Mutations in a helical minibinder against the PUA-like domain of rRNA small subunit methyltransferase F

The target is the RNA-binding PUA-like domain-containing protein annotated as rRNA small subunit methyltransferase F, from Candidatus Woesearchaeota.

Target sequence: MPTELKFLNSREAREILSLIKEQWGCGLYEEGFLDRFSIMKNKKGNLFIISKDIARIINPKLKIDSAGLYFAEMKNNSIRLSIEGSQIVGRGAGRNIIDLSGAECAAWMKGEEIPVDEKRSEGLSGYLLVRFEKKFLGSGRLKEGNLLNFVPKVRRIKEMW

Starting minibinder, the first template: MRRFSRSERRRIRREILRLRLRIAAALYRDFAEFFAERGGDDDELAQFFRENADAAEQLLAAQ

The predicted pose of the binder on its target:
Amino acid sequence: MPTELKFLNSREAREILSLIKEQWGCGLYEEGFLDRFSIMKNKKGNLFIISKDIARIINPKLKIDSAGLYFAEMKNNSIRLSIEGSQIVGRGAGRNIIDLSGAECAAWMKGEEIPVDEKRSEGLSGYLLVRFEKKFLGSGRLKEGNLLNFVPKVRRIKEMW
Amino acid sequence: MRRFSRSERRRIRREILRLRLRIAAALYRDFAEFFAERGGDDDELAQFFRENADAAEQLLAAQ
């Protein structure tokens, strides 16, 4: 069944950016992000970003469930960032970031989970930004000594549509 | 109730793909601009989105 994209109003969009700031310290609202872009959400809770000028040409009669840049998924008032979302948020983030080694990055890019010991997990909570050499590679979450991998195996360009 | 032939369905899909690539390229340019305004032309994320805009335009040209 096709699912309609819904534009978030000003309050809803600010709430999304507030959750992002709370989780990672990234102040997209303070940078004027919503002056240029709108946030859309489908019924599955997937969040997409589109520029305000482009938004005027989206035809609501198409009844599509994705358009613009796939940014994140809402999971019970938590934000699970896409690869592109992690890059946008990671640019201004200061917390809940986990750094991978080269070997771990290779495994991560294959879709594998990464073993993480107790010391390495200290101070981390919720959905994490996954970083290798200053590049953000999507989202993870620590569970039972592993960094769970939520990065889809499909290429990034395919995920935008 | 309109019916489309096989060739018409293929043409419509190509036109939708071309439209999506134009929108993607424009959106990537808007992101690149946003980040360049804040971090300068050599901002890594601005460069990333320029590269994605270029890639989308190359795919569009190959249609």

Everything below, structures and outcomes alike, comes from computed models judged at the binding interface, not from lab measurements.

1. This variant carries three mutations in helix 1 of the binder: phenylalanine in place of Ala26, threonine in place of Tyr28 and asparagine in place of Phe34. In the template, Ala26 packs against target Ile54, Tyr28 makes slight contact with target Leu69 and Met160, and Phe34 lies against target Glu31, Gly32, Phe33, Arg36 and Phe37. Quick pass on the trio: it seems to hurt predicted binding, and badly. The model finds no settled position for the complex, so there are no new contacts to read. Losing the aromatic ring at 34 probably matters, since Asn is small and polar, but the three changes can't be separated.

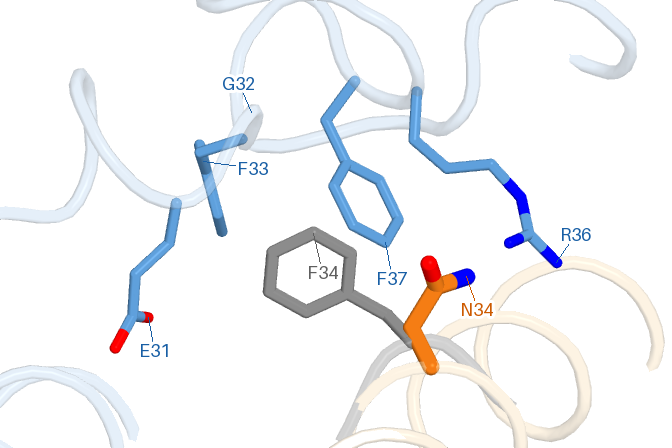
Asparagine in place of Phe34, laid onto the earlier design's pose, near target Glu31, Gly32, Phe33, Arg36 and Phe37, with the old side chain gray, the new one orange and the target's residues blue. Only one of the repeated predictions is pictured each time, with dashes for its possible hydrogen bonds; some don't hold up in repeat predictions, and the text doesn't count them.

2. Here there is a single mutation, leucine in place of Phe35, also in helix 1. Phe35 packs against target Ile88 and Arg91. Incorporating this leucine is predicted to reduce affinity by a large amount, so Phe35 stays in the template. The modelled complex no longer holds a dependable position. Leucine is still greasy, so the likely loss is the broad, flat aromatic face that covers both Ile88 and the long side chain of Arg91. With only one change made, the effect belongs to this position.

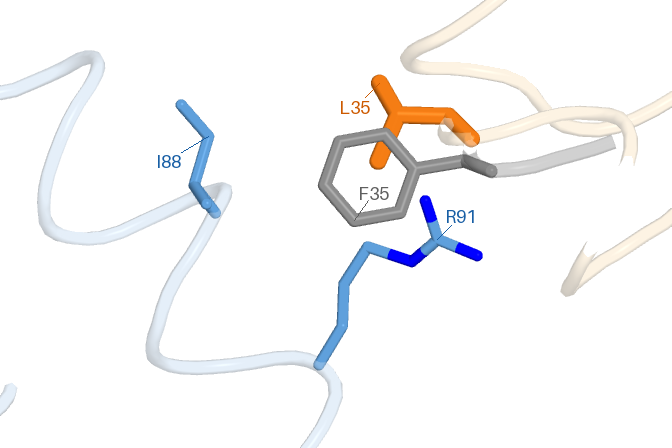
Leucine in place of Phe35, near target Ile88 and Arg91.

3. Next come glycine in place of Arg20, leucine in place of Ile23 and asparagine in place of Gly39, all in helix 1. Arg20 only grazes target Ile64, Ile23 packs against target Ile57, and Gly39 makes a slight contact with target Arg91. Predicted binding of the binder after these mutations is far worse than that of the template, which is kept. No trustworthy arrangement comes out of the model. The old contacts are modest and don't really explain so large a drop, nor do they show which mutation is responsible.

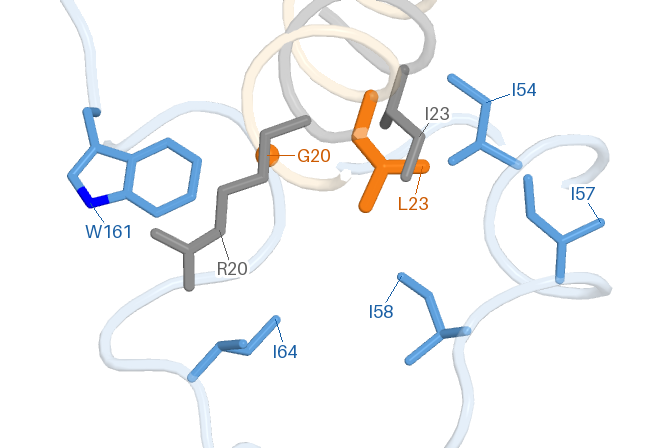
Leucine in place of Ile23 and glycine in place of Arg20, near target Ile54, Ile57, Ile58, Ile64 and Trp161.

4. This variant has tyrosine in place of Ala24, tryptophan in place of Tyr28 and leucine in place of Glu33. Ala24 has no lasting contact with the target, Tyr28 lightly touches target Leu69 and Met160, and Glu33 forms a salt bridge with target Arg36. What the set does, basically, is reduce predicted binding, again by a wide margin, and the template stands. The model can't place the complex reliably. One plausible cost is that Leu33 carries no charge to pair with Arg36, though the two bulky aromatics could be just as much to blame.

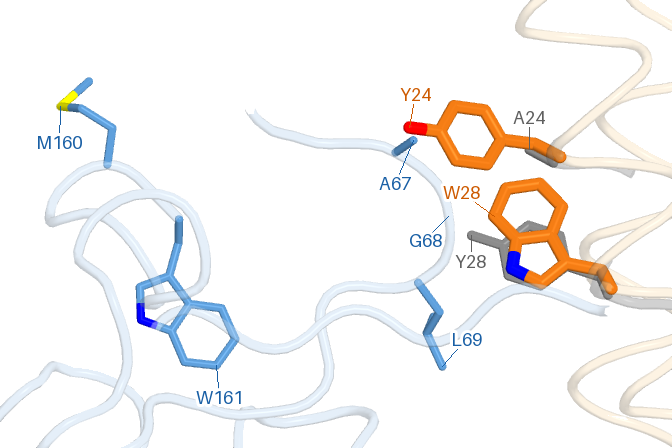
Tyrosine in place of Ala24 and tryptophan in place of Tyr28, near target Ala67, Gly68, Leu69, Met160 and Trp161.

5. The mutations are alanine in place of Phe31, alanine in place of Glu37 and isoleucine in place of Phe48. Phe31 packs against target Phe33, Phe37, Ile49, Leu69 and Ile88. Glu37 makes a salt bridge with target Arg36, and Phe48, in helix 2, brushes target Gln87. Computationally, the binder carrying these mutations binds very unfavorably compared with the template, which doesn't change. No firm interface remains to describe. Ala31 is probably too small to fill the greasy patch that Phe31 covers, but the other two mutations may contribute.

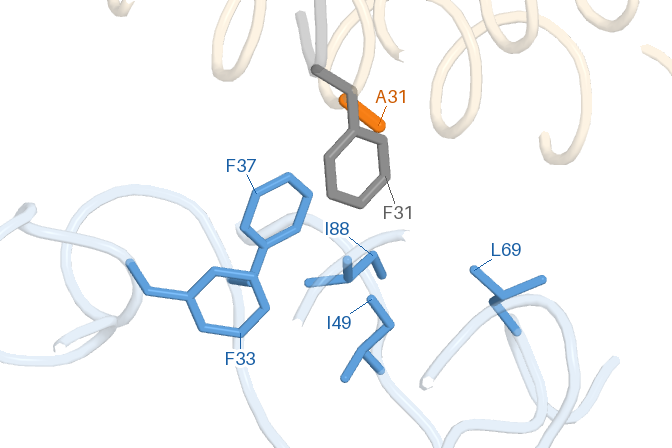
Alanine in place of Phe31, near target Phe33, Phe37, Ile49, Leu69 and Ile88.

6. Now asparagine replaces Ala26, serine replaces Glu33 and phenylalanine replaces Leu45. Ala26 sits against target Ile54, Glu33 pairs with target Arg36, and Leu45, in helix 2, packs against target Gln87, Ile88 and Arg91. Quick pass on the three together: they seem to hurt predicted binding, plainly though less drastically than the earlier sets, and the template is kept. The pose is again uncertain. Serine is neutral and can't replace glutamate's charge opposite Arg36, which may be part of the cost. Nothing here isolates the effect of Phe45 or Asn26.

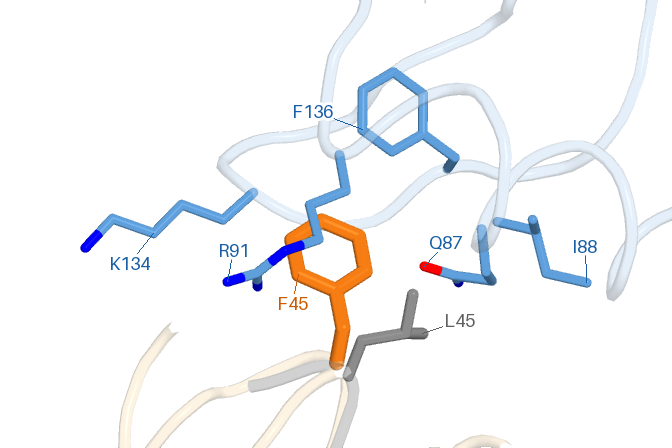
Phenylalanine in place of Leu45, near target Gln87, Ile88, Arg91, Lys134 and Phe136.

7. This one combines serine in place of Tyr28, tyrosine in place of Asp30 and lysine in place of Glu33. Tyr28 has its slight contact with target Leu69 and Met160. Asp30 packs against target Phe37 and Ser51 and hydrogen-bonds to Ser51, while Glu33 has its salt bridge with target Arg36. Incorporating the three is predicted to reduce affinity heavily, so the template remains. The model offers no clear view of the new side chains. The likeliest problem is Lys33, which would set a positive charge facing the positive Arg36, but Tyr30 also gives up an acidic group.

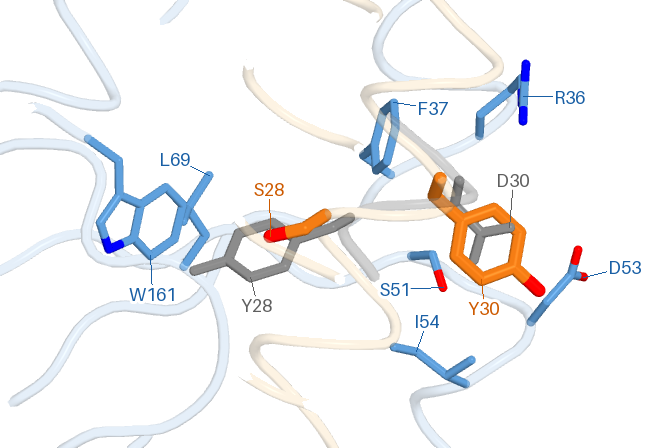
Tyrosine in place of Asp30 and serine in place of Tyr28, near target Arg36, Phe37, Ser51, Asp53, Ile54, Leu69 and Trp161.

8. A single mutation again: leucine in place of Arg20 in helix 1. Arg20 does little in the template beyond a light touch on target Ile64. Predicted binding of the binder after this mutation is better than that of the template, so Leu20 is carried forward. The new contact is also slight, now with target Ser66. The contacts alone hardly account for the gain. A fair guess is that an uncharged, greasy side chain is more at home than arginine in this largely nonpolar neighborhood.

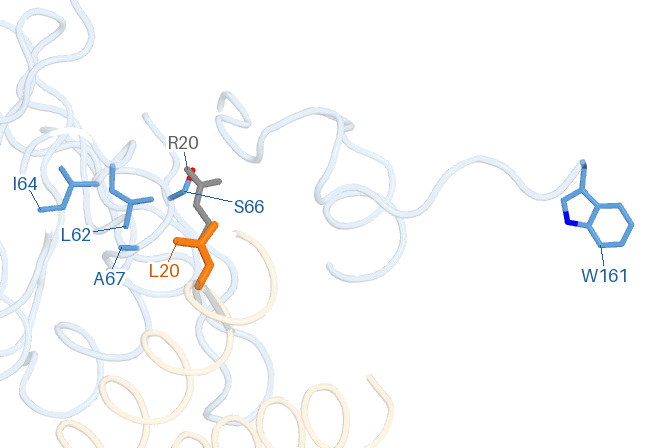
Leucine in place of Arg20, near target Leu62, Ile64, Ser66, Ala67 and Trp161.

9. With Leu20 in place, arginine replaces Ile16, glutamate replaces Leu19 and asparagine replaces Leu27. Ile16 and Leu19 have no lasting target contact, while Leu27 packs against target Phe37, Ile50, Ser51, Gly68 and Leu69. What the set does, basically, is boost predicted binding, and all three mutations join the template. Asn27 hydrogen-bonds to the backbone of target Ile49 and Ser51 and packs against Ile50 and Ile54. Glu19 now rests on Leu62, and Arg16 lightly touches Leu62, Lys63 and Ile64. Asp30 loses its packing on Phe37. Asn27's polar group probably repays the lost greasy contact, though the gain belongs to the set.

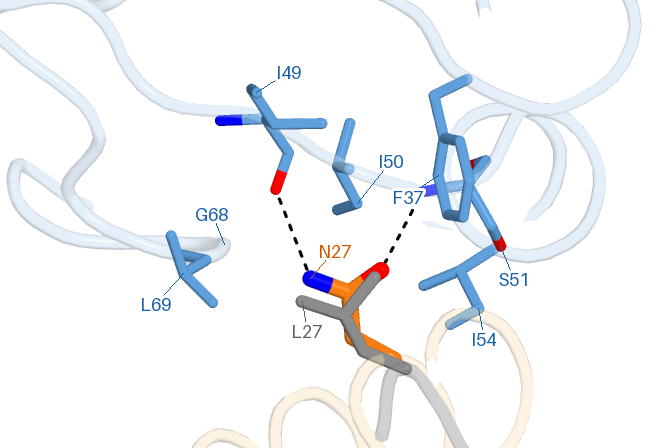
Asparagine in place of Leu27, near target Phe37, Ile49, Ile50, Ser51, Ile54, Gly68 and Leu69.

10. On this updated template, threonine replaces Ile23, asparagine replaces Phe31 and alanine replaces Glu37. Ile23 now packs against target Ile58, Phe31 still covers Phe33, Phe37, Ile49, Leu69 and Ile88, and Glu37 still pairs with target Arg36. Computationally, this binder binds far less favorably than the template, and none of the mutations is kept. The complex loses its well-defined position. Asn31 would put a polar group among mostly greasy target residues, a likely penalty, but the lost charge at 37 is mixed in with it.

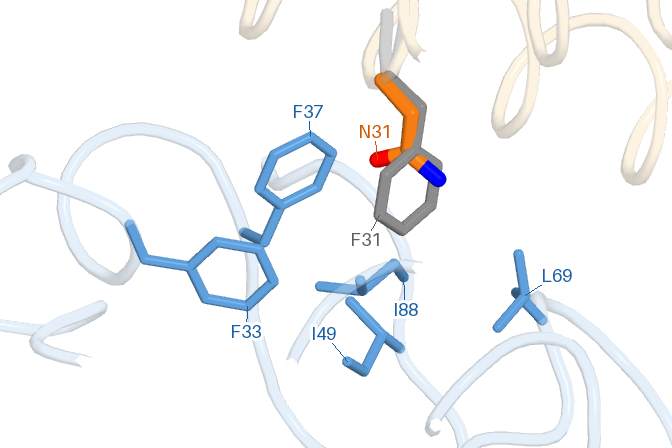
Asparagine in place of Phe31, laid onto the earlier design's pose, near target Phe33, Phe37, Ile49, Leu69 and Ile88.

11. The next variant has glycine in place of Ser7, glutamine in place of Asn27 and arginine in place of Asp54. Ser7 and Asp54 have no lasting contact with the target, and Asn27 has the backbone hydrogen bonds and packing described above. Quick pass on the trio: it seems to hurt predicted binding a great deal, so Asn27 stays in the template. Gln27 still packs against target Ile50 and Ile54, but its hydrogen bonds now go to the backbone of Ser51 and Ala67, not Ile49. Phe31 also loses Ile88, and Phe34 loses Arg36. Glutamine's extra length may disturb the fit, though the other two mutations aren't ruled out.

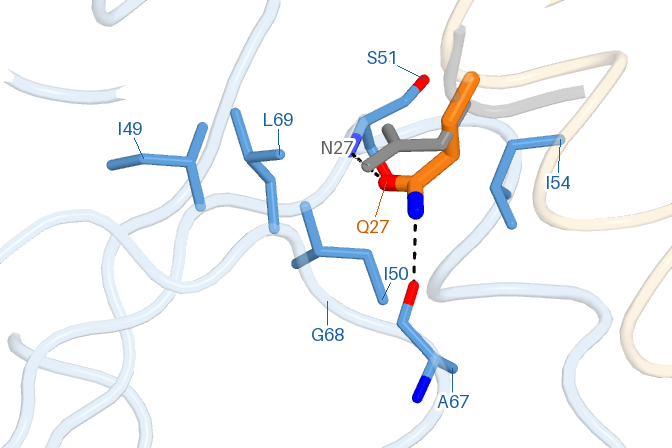
Glutamine in place of Asn27, near target Ile49, Ile50, Ser51, Ile54, Ala67, Gly68 and Leu69.

12. Here valine replaces Ile23, arginine replaces Tyr28 and asparagine replaces Leu45. Ile23 packs against target Ile58, Tyr28 skims Leu69, and Leu45 lies against Gln87, Ile88 and Arg91. Incorporating the three is predicted to boost affinity, and all of them enter the template. Val23 packs against Ile58, Leu62 and Ala67, while Arg28 lightly touches Ala67, Gly68 and Leu69. Asn45 hydrogen-bonds to both the backbone and the side chain of Gln87 and keeps its packing on Gln87 and Arg91. Leu20 also gains packing on Leu62, Ser66 and Ala67. A polar side chain suits polar Gln87, which may help, but the credit is shared.

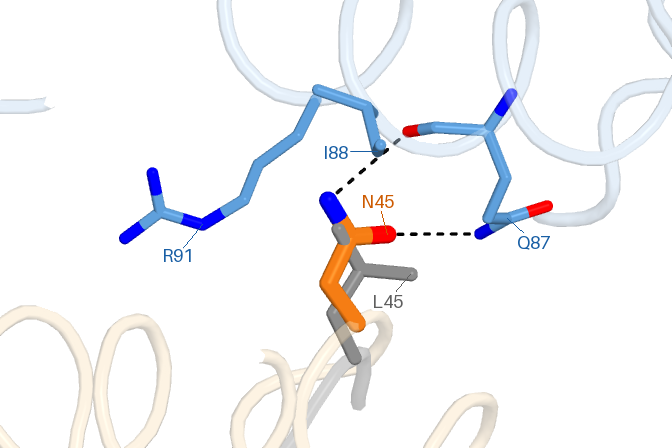
Asparagine in place of Leu45, near target Gln87, Ile88 and Arg91.

13. Tyrosine replaces Phe31, arginine replaces Phe34 and glutamate replaces Asp43. Phe31 and Phe34 have the same broad contacts as at the start, and Asp43, in the loop between the helices, packs against target Arg91 and forms a salt bridge with it. Predicted binding of the binder after these mutations is far worse than that of the template, which holds. No stable placement emerges. Arg34 would swap an aromatic ring for a positive charge close to target Arg36, a reasonable suspect. The roles of Tyr31 and Glu43 stay open.

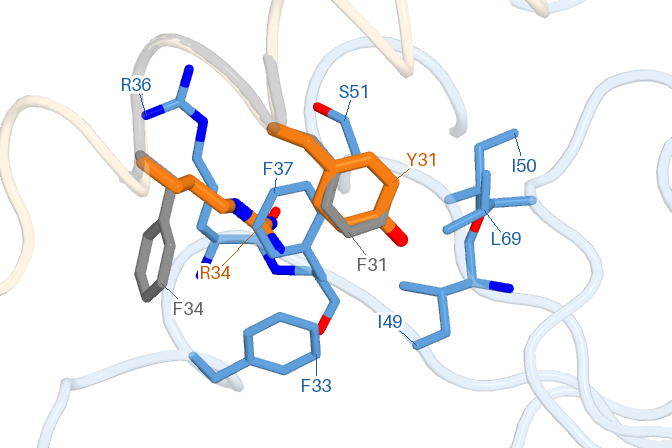
Tyrosine in place of Phe31 and arginine in place of Phe34, laid onto the earlier design's pose, near target Phe33, Arg36, Phe37, Ile49, Ile50, Ser51 and Leu69.

14. This variant has glutamine in place of Ala24, alanine in place of Asp30 and isoleucine in place of Phe31. Ala24 slightly touches target Ala67. Asp30 has a salt bridge with Arg36 plus a hydrogen bond to and packing on Ser51, and Phe31 covers its usual greasy patch. What the set does, basically, is leave predicted binding about as it was, so the template isn't replaced. Gln24 hydrogen-bonds to the backbone of Ser66, Ala30 packs against Phe37, and Ile31 keeps only Phe37 and Leu69. Arg28 gains Leu69 and Phe49 gains Glu84, while Leu20 and Val23 lose Leu62. Gains and losses probably offset each other.

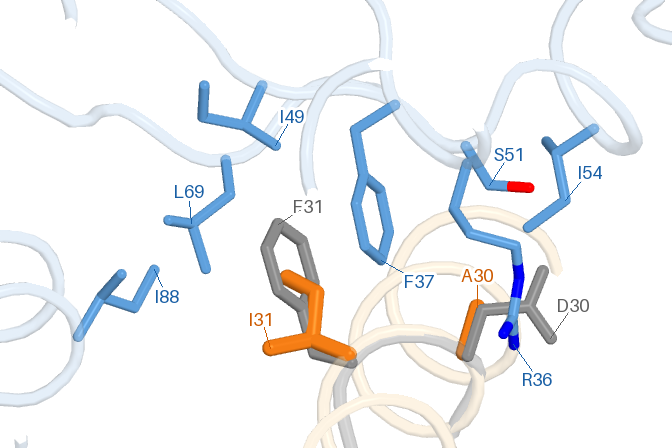
Isoleucine in place of Phe31 and alanine in place of Asp30, near target Arg36, Phe37, Ile49, Ser51, Ile54, Leu69 and Ile88.

15. One mutation in helix 2: methionine in place of Phe49, which packs against target Leu69 and Ile88. Computationally, the binder carrying it binds unfavorably compared with the template, a plain drop, and Phe49 stays. Met49 still meets Leu69 but loses Ile88, and Phe35 loses its packing on Arg91. Methionine is greasy too, so the missing aromatic ring is the likely difference.

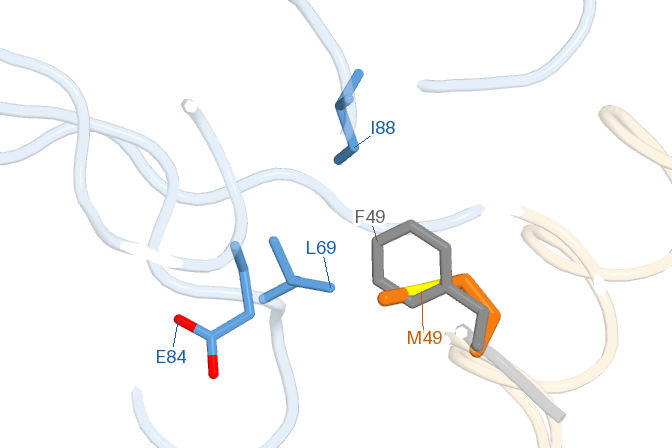
Methionine in place of Phe49, near target Leu69, Glu84 and Ile88.

16. The last variant has arginine in place of Ala26, which packs against target Ile54. Quick pass on this single mutation: it seems about neutral for predicted binding, and the template keeps Ala26. Arg26 still packs against Ile54, presumably through the carbon-rich part of its side chain. Binder Asp30 now lies near target Asp53, a pairing of like charges that may cancel any small benefit.

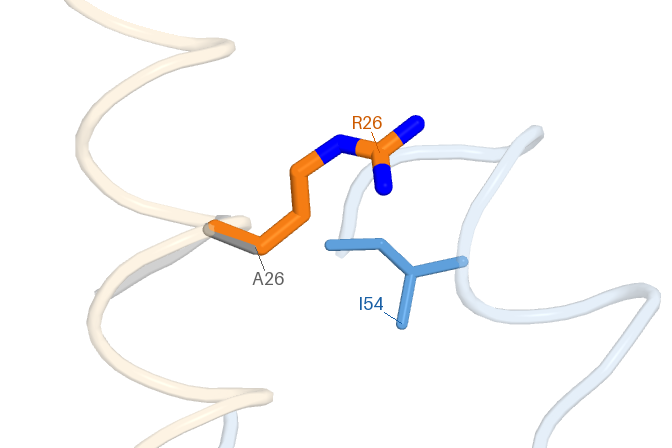
Arginine in place of Ala26, near target Ile54.

The best design overall is therefore the template reached with variant 12, predicted to be far better than the starting binder. It carries Arg16, Glu19, Leu20, Val23, Asn27, Arg28 and Asn45.

Final sequence: MRRFSRSERRRIRRERLRELLRVAAANRRDFAEFFAERGGDDDENAQFFRENADAAEQLLAAQ

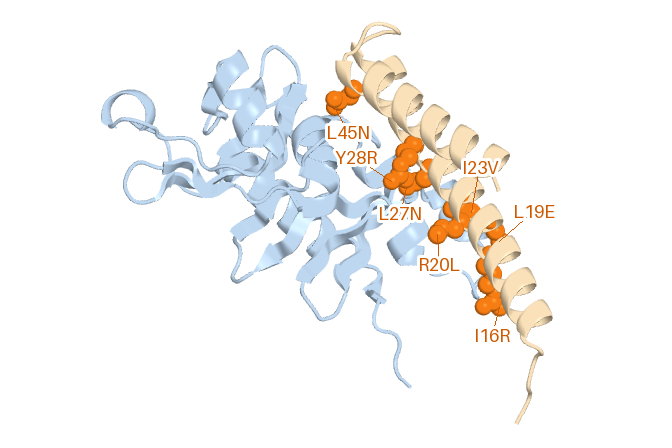
The whole final complex, with the target pale blue, the binder pale orange and the side chains that differ from the start shown as orange spheres.

What does this target want from a binder? The predictions favor an aromatic core. Phe35 and Phe49 have the clearest support, because changing either one alone, even to another greasy residue, costs predicted binding. Phe31 and Phe34 cover the patch around target Phe33 and Phe37. Small or polar replacements there appear only in failing sets, while isoleucine at 31 is tolerated in company, so position 31 seems to need greasy bulk more than a ring.

Around target Arg36, the predictions favor acidic side chains at 33 and 37. Every set that removes one of them does worse, though never in isolation. Asp30 looks more forgiving, since alanine there is part of a neutral set. Asp43 pairs with target Arg91 and is best left alone for lack of a clean test.

At the other end of helix 1, leucine at 20 is a gain by itself, and valine at 23 fits the same greasy area around Leu62 and Ala67. Position 26 accepts alanine or arginine. Asparagine at 27 and 45 offers hydrogen bonds to the target's backbone, and at 45 to the side chain of Gln87 as well, but both arrived with other mutations.

The things to avoid are trimming the aromatic core, placing positive charge near Arg36, and assuming that a similar residue will do: leucine for Phe35 and methionine for Phe49 both look conservative, and both are predicted to weaken binding.